User: The target is endoribonuclease YbeY from Candidatus Yonathbacteria, possibly just one domain of it.

Target sequence: MPTSVPFLALKDAALGSNYDLSLVFIDPKESQHLNTVHRGKDKPANILSFPLSKTSGEIFIDLKTARGQAPDFEQEFENFIAFLFVHGLFHLKGFDHSAIMERKERALCKKFNIKLAS

Starting nanobody, numbered sequentially along the chain: QVQLVETGGGLVQAGGSLRLSCAASGRTSSIYVYAWFRQAPGTEREFVALIDDDGDITYADSVKGRFVISRDNDKNMAYLQMNSLKSEDTAIYYCGATRSYFPNFYGSPDAYPYWGQGTQVTVSS

All structures and binding outcomes here come from computation, not measurement.

For the first trial, would the binder bind better or worse after D110Y?

Reply: Better, by prediction. In CDR3, Asp110 rests against the target's Phe83. Tyr110 keeps that contact, reaches Leu116 and hydrogen-bonds to Arg106, so a ring with a polar tip seems to suit this partly greasy patch. The binder's Asp54 also gains a salt bridge to Lys43. D110Y is carried forward.

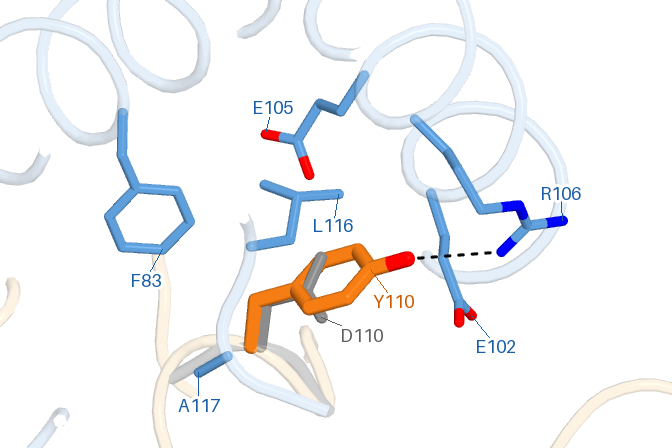
D110Y near the target's Phe83, Arg106 and Leu116, with the old side chain gray, the new one orange and target residues blue. The close-ups each come from a single predicted structure, whose polar contacts are dashed; the text goes by what most predictions agree on, which may be fewer bonds.

User: In what direction, if any, would F105Y move predicted binding?

Reply: Downward. Phe105 in CDR3 lies against the target's Phe83 and His87. Tyrosine keeps His87 and hydrogen-bonds to Glu105, but leaves Phe83, and the binder's Pro103 loses the target's Leu48. Accommodating the hydroxyl may disturb the loop's packing.

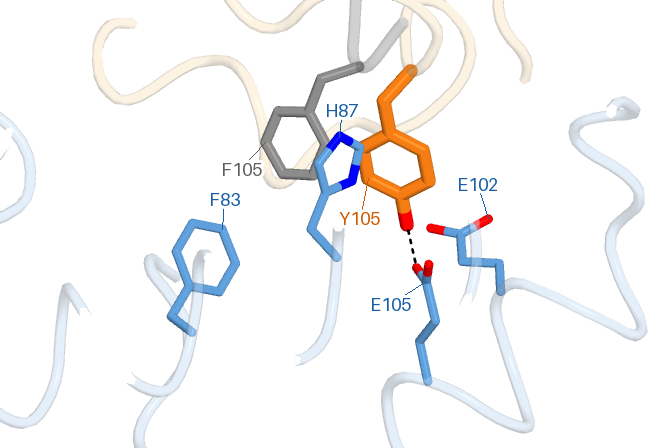
F105Y with the target's Phe83, His87 and Glu105.

User: Is a variant with D54E and R99A predicted to be better, worse or the same as the running best?

Reply: Worse. Asp54 in CDR2 pairs with the target's Lys41 and Lys43, while the longer glutamate holds only Lys41. In CDR3, alanine gives up the salt bridge from Arg99 to the target's Asp72. Either loss could be responsible.

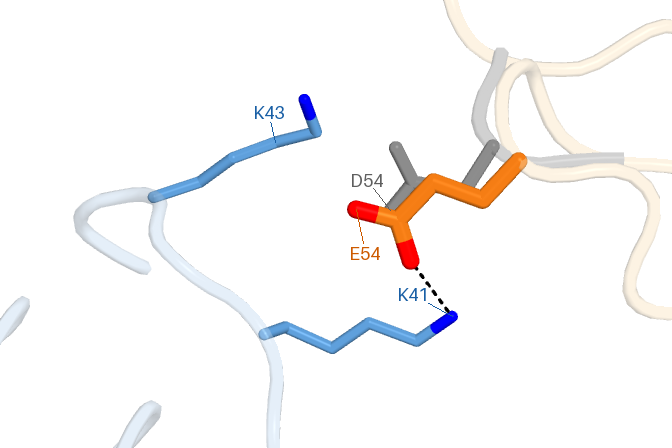
D54E beside the target's Lys41 and Lys43.

User: Is binding expected to be better after G107R, or not?

Reply: Not better; about unchanged. Gly107 in CDR3 has no steady contact, and arginine reaches His97 in a target loop. That touch alone apparently adds little, so the running best keeps glycine.

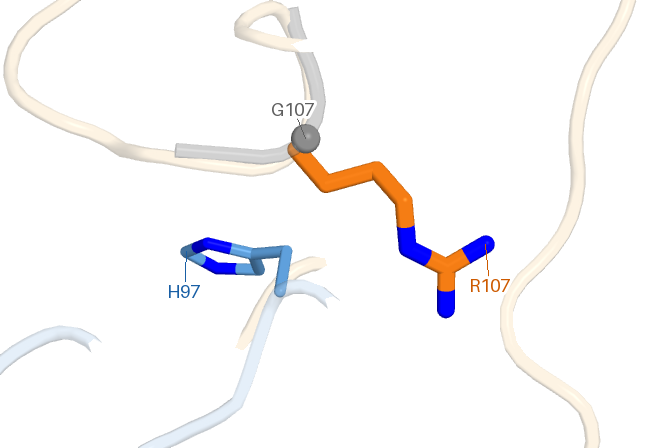
G107R and the target's His97.

User: Would Y32D with D54L make the binder better or worse?

Reply: Worse, the prediction suggests. In CDR1, Tyr32 leans on the target's Lys43, and aspartate turns that into a salt bridge. But Leu54 merely touches Lys41, where Asp54 pairs with both lysines. The new charge pair may not repay the lost bridges and ring packing.

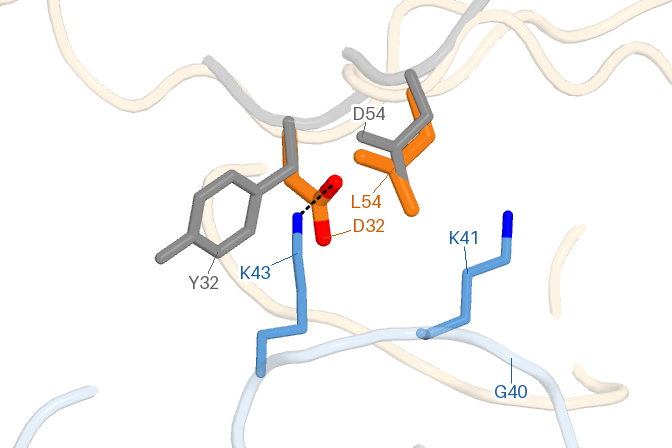
Y32D and D54L around the target's Lys41 and Lys43.

User: Which way, if any, would S100D move binding?

Reply: Sharply downward, as modelled. Ser100 in CDR3 fits against the target's Gln69 and Phe73. Aspartate loses Phe73 and brings a negative charge close to the target's Asp72, so repulsion is a likely cause. The binder's Asp54 also loses its bridge to Lys43.

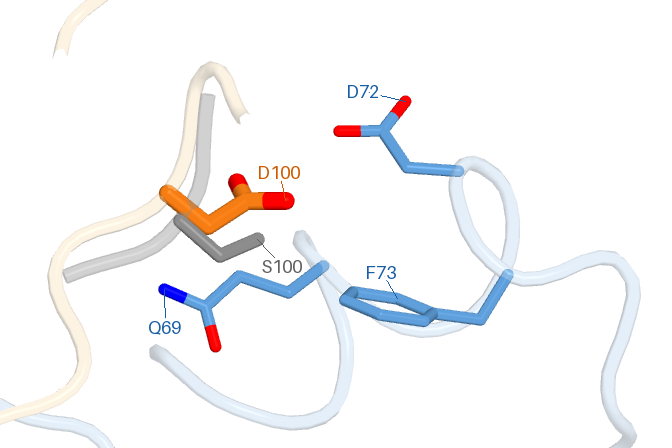
S100D among the target's Gln69, Asp72 and Phe73.

User: How does a variant with D52T, D56P and P113R compare with the running best?

Reply: It is predicted to be far worse. Asp52 and Asp56 in CDR2 both pair with the target's Lys41, and Pro113 in CDR3 sits against Asp72 and Phe73. The variant cannot be placed reliably, so its contacts are unknown. Removing those acids is a plausible cause, but the bulky arginine could matter too.

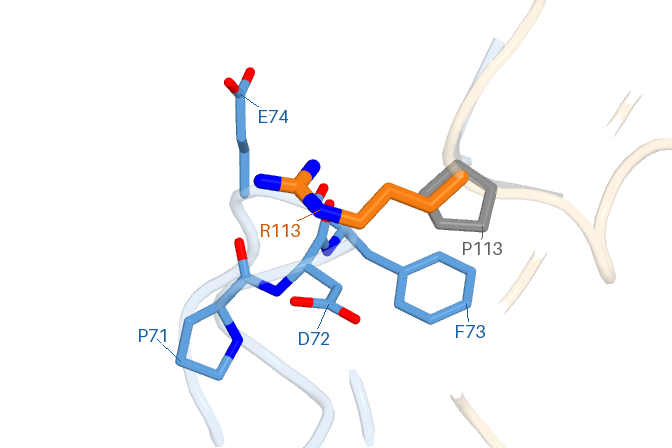
P113R laid onto the earlier design's pose, near the target's Asp72 and Phe73.

User: Does binding improve with F102Y and F105L, or not?

Reply: No, it is computed to be much worse. The binder's Phe102 nestles among the target's Asn46, Phe73, Phe80 and Leu84, and tyrosine retains only Phe73 and Leu84. Leu105 keeps His87 but loses Phe83. This largely hydrophobic surface seems to prefer plain phenyl rings, though the two effects cannot be separated.

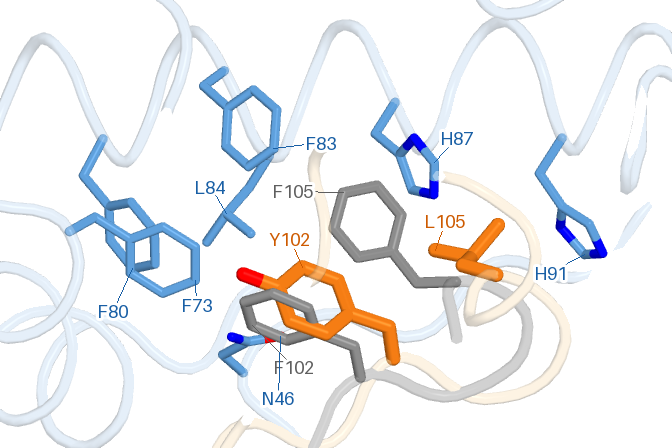
F102Y and F105L with the target's Phe73, Phe80, Phe83, Leu84 and His87.

User: Would binding be better or worse after D52R and D53E?

Reply: Far worse, by prediction. These CDR2 aspartates pair with the target's Lys41 and Lys43, respectively. No trustworthy pose emerges for the variant. Glutamate preserves the charge, whereas arginine would put a positive charge beside a lysine, making it the likelier culprit, though it is not tested alone.

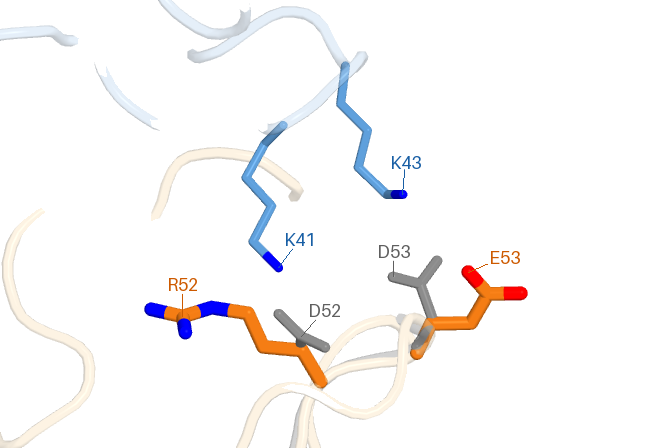
D52R and D53E laid onto the earlier design's pose, by the target's Lys41 and Lys43.

User: In what direction, if any, would D54P, Y101L and N104R together move predicted binding?

Reply: Steeply downward. Besides removing the salt bridges of Asp54, they replace CDR3's Tyr101, which lies against the target's Asn35, Lys41, Lys43 and Ala45, and Asn104, which hydrogen-bonds to His87 and His91. The variant's placement is too uncertain to show which change does the damage.

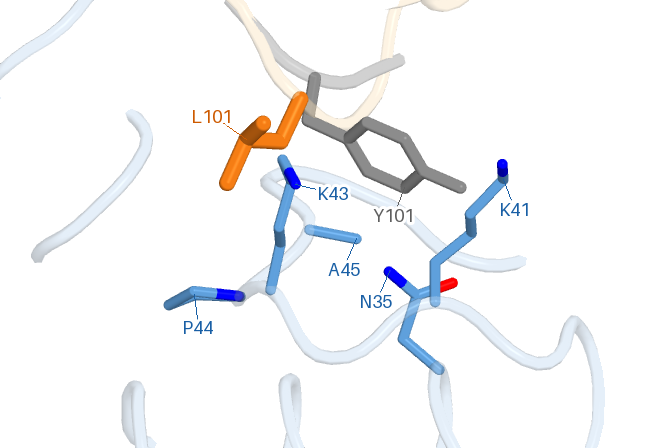
Y101L laid onto the earlier design's pose, with the target's Asn35, Lys41, Lys43 and Ala45.

User: Is the S108D variant better, worse or the same as the running best?

Reply: Worse, as computed. Ser108 in CDR3 only grazes the target's Glu105. Aspartate gains a hydrogen bond to His87 but sits close to that glutamate, and the repulsion probably outweighs the new bond.

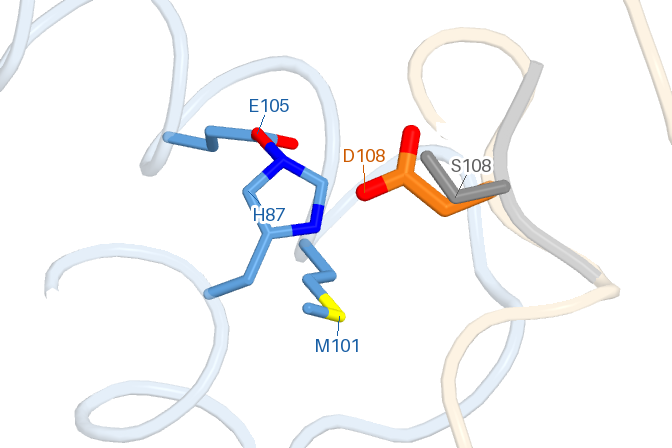
S108D near the target's His87 and Glu105.

User: Is binding better after S100A and N104D, or not?

Reply: Better, yes, in the prediction. The binder's Ala100 drops serine's contact with the target's Gln69 but stays against Phe73. Asp104 trades asparagine's hydrogen bonds to His87 and His91 for a salt bridge with Arg39, while still touching His91. That charge pairing is an appealing explanation, but neither change is isolated. Both are carried forward.

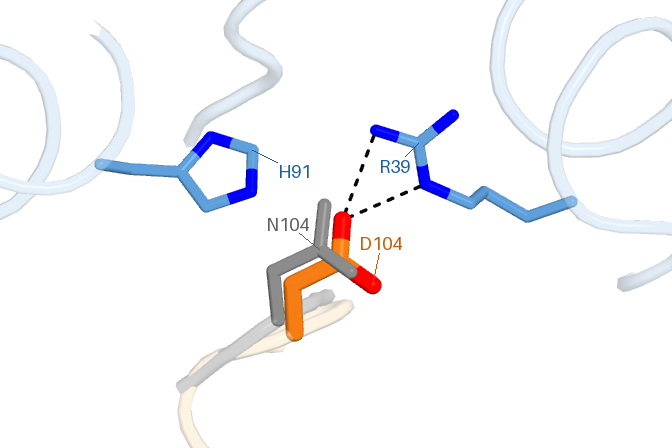
N104D with the target's Arg39 and His91.

User: Would the binder do better or worse with Y110Q?

Reply: Neither; predicted binding is similar. Glutamine keeps the target's Phe83 and loses tyrosine's contacts with Leu116 and Arg106, but hydrogen-bonds to Glu102 and the backbone of Ala117. The exchange seems roughly even, and Tyr110 stays in the running best.

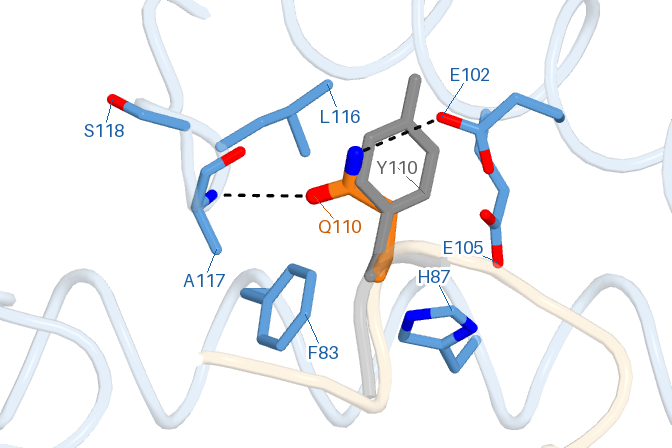
Y110Q near the target's Phe83, Glu102, Leu116 and Ala117.

User: Where, if anywhere, would D53Y move binding?

Reply: Downward, according to the model. The binder's Asp53 forms a salt bridge with the target's Lys43, whereas tyrosine finds no lasting contact. The lost charge pair probably explains it, although the binder's Phe105 also shifts from Phe83 to Ile47.

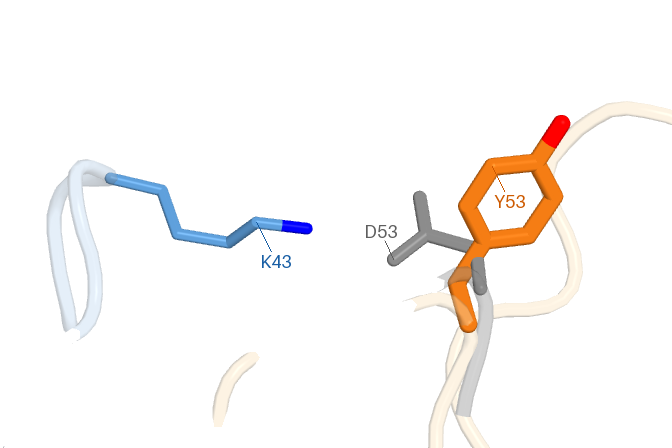
D53Y beside the target's Lys43.

User: With D54R and R99L, is predicted binding better, worse or the same?

Reply: Worse. Arg54 gives up the bridges to the target's Lys41 and Lys43 for a hydrogen bond to the backbone of Gly40. Leu99 only brushes Asp72, which pairs with the binder's Arg27 instead. That substitute apparently falls short of restoring the original charge matching.

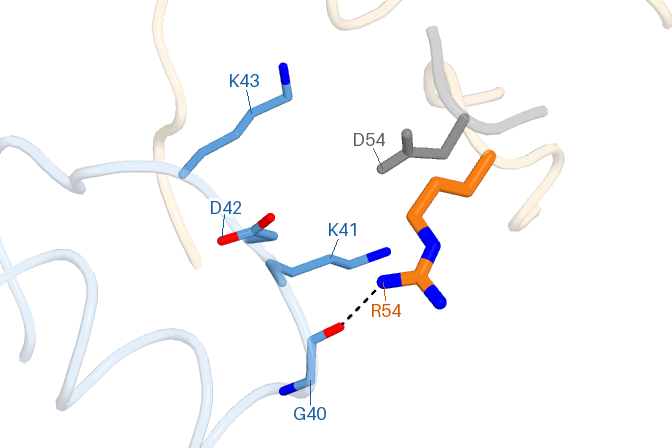
D54R with the target's Gly40, Lys41 and Lys43.

User: Do Y32W, P113S and Y114D improve binding, or not?

Reply: No, it is expected to be far worse. The binder's Trp32 keeps the target's Lys43 and adds Lys41, and Ser113 keeps proline's partners, Asp72 and Phe73. The clearest loss is in CDR3, where Tyr114 touches and hydrogen-bonds to Asp72 but aspartate makes no steady contact. Losing proline's rigidity may also contribute.

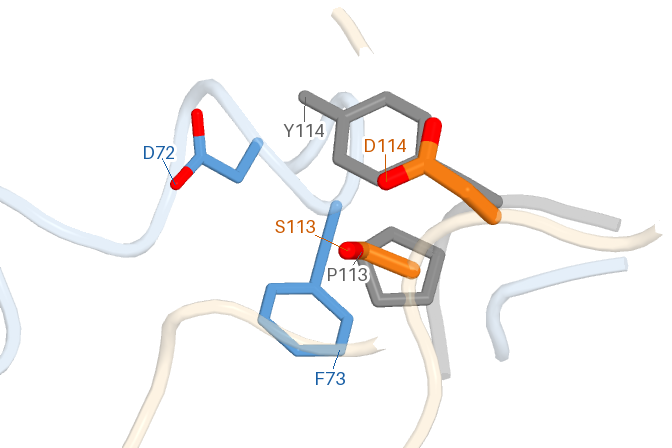
P113S and Y114D by the target's Asp72 and Phe73.

User: Would binding be better or worse after G107R, P109R and Y110Q?

Reply: Better, by prediction. Arg107 reaches the target's His97, while Arg109 has less contact with Glu102 than proline does. Gln110 trades Leu116 and Arg106 for His87 and a hydrogen bond to Ala117's backbone, keeping Phe83. The binder's Phe102 also shifts from Asn46 and Phe73 toward Ile47 and Phe83.

G107R and Y110Q each make little difference alone, and P109R is never tried by itself. The gain may come from the loop resettling, or from added positive charge near the target's Glu102. All three are carried forward.

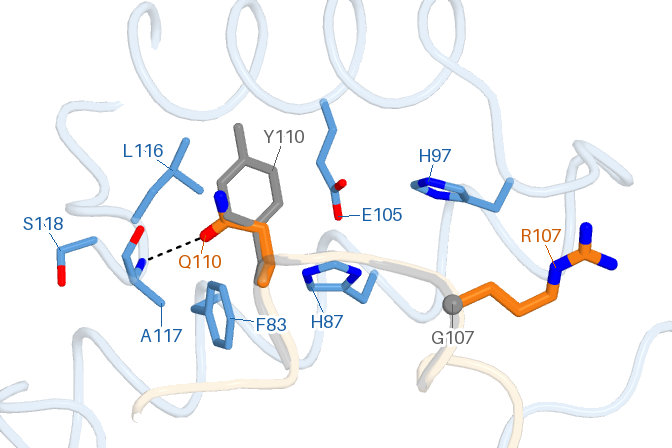
G107R and Y110Q with the target's Phe83, His87, His97 and Ala117.

User: In what direction, if any, would R107L move predicted binding?

Reply: Downward. Leucine loses arginine's contact with the target's His97, and the binder's Phe102 slips off Ile47 and Phe83. Arginine seems to help hold this loop arrangement, even though it adds little over glycine in the earlier design.

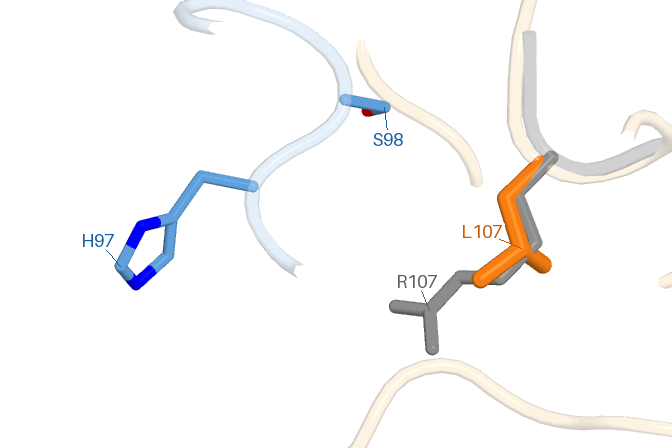
R107L near the target's His97 and Ser98.

User: Which design is best overall, and what does this target want from a binder?

Reply: The best carries S100A, N104D, G107R, P109R and Y110Q, all in CDR3. It is predicted to bind far better than the start, with a confidently modelled interface.

Its sequence: QVQLVETGGGLVQAGGSLRLSCAASGRTSSIYVYAWFRQAPGTEREFVALIDDDGDITYADSVKGRFVISRDNDKNMAYLQMNSLKSEDTAIYYCGATRAYFPDFYRSRQAYPYWGQGTQVTVSS

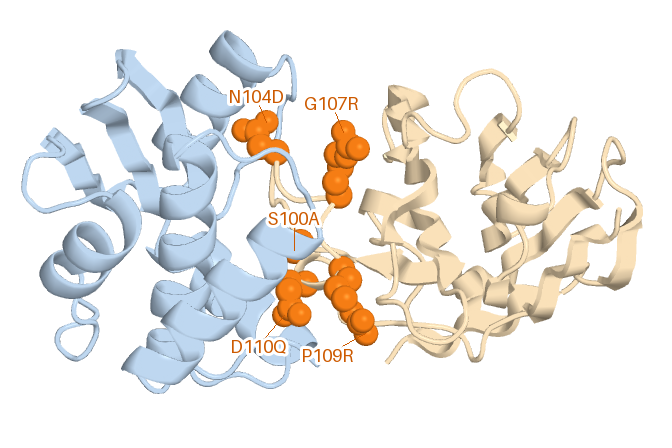
The final complex, with the target pale blue, the binder pale orange and side chains that differ from the start as orange spheres.

The predictions favor a hydrophobic CDR3 center flanked by matched charges. Phe102 and Phe105 cover the target's Ile47, Phe83, Leu84 and His87 between them, Pro103 meets Ala45 and Leu48, and Tyr101 lies along the loop from Lys43 to Asn46. Asp104 pairs with the target's Arg39. Around the target's Asp72 and Phe73, the favored set is a small, uncharged residue at 100 with Arg99, Pro113 and Tyr114.

In CDR2, the predictions favor aspartates at 52, 53, 54 and 56, facing the target's Lys41 and Lys43, although Asp53 has no steady bridge in the final model and only it is tested alone. Position 110 accepts tyrosine or glutamine against the target's Phe83, with glutamine best in company with Arg107 and Arg109.

They disfavor removing or reversing the CDR2 charges, replacing the central phenylalanines, putting leucine at 107, and placing acids at 100 or 108, beside the target's Asp72 and Glu105.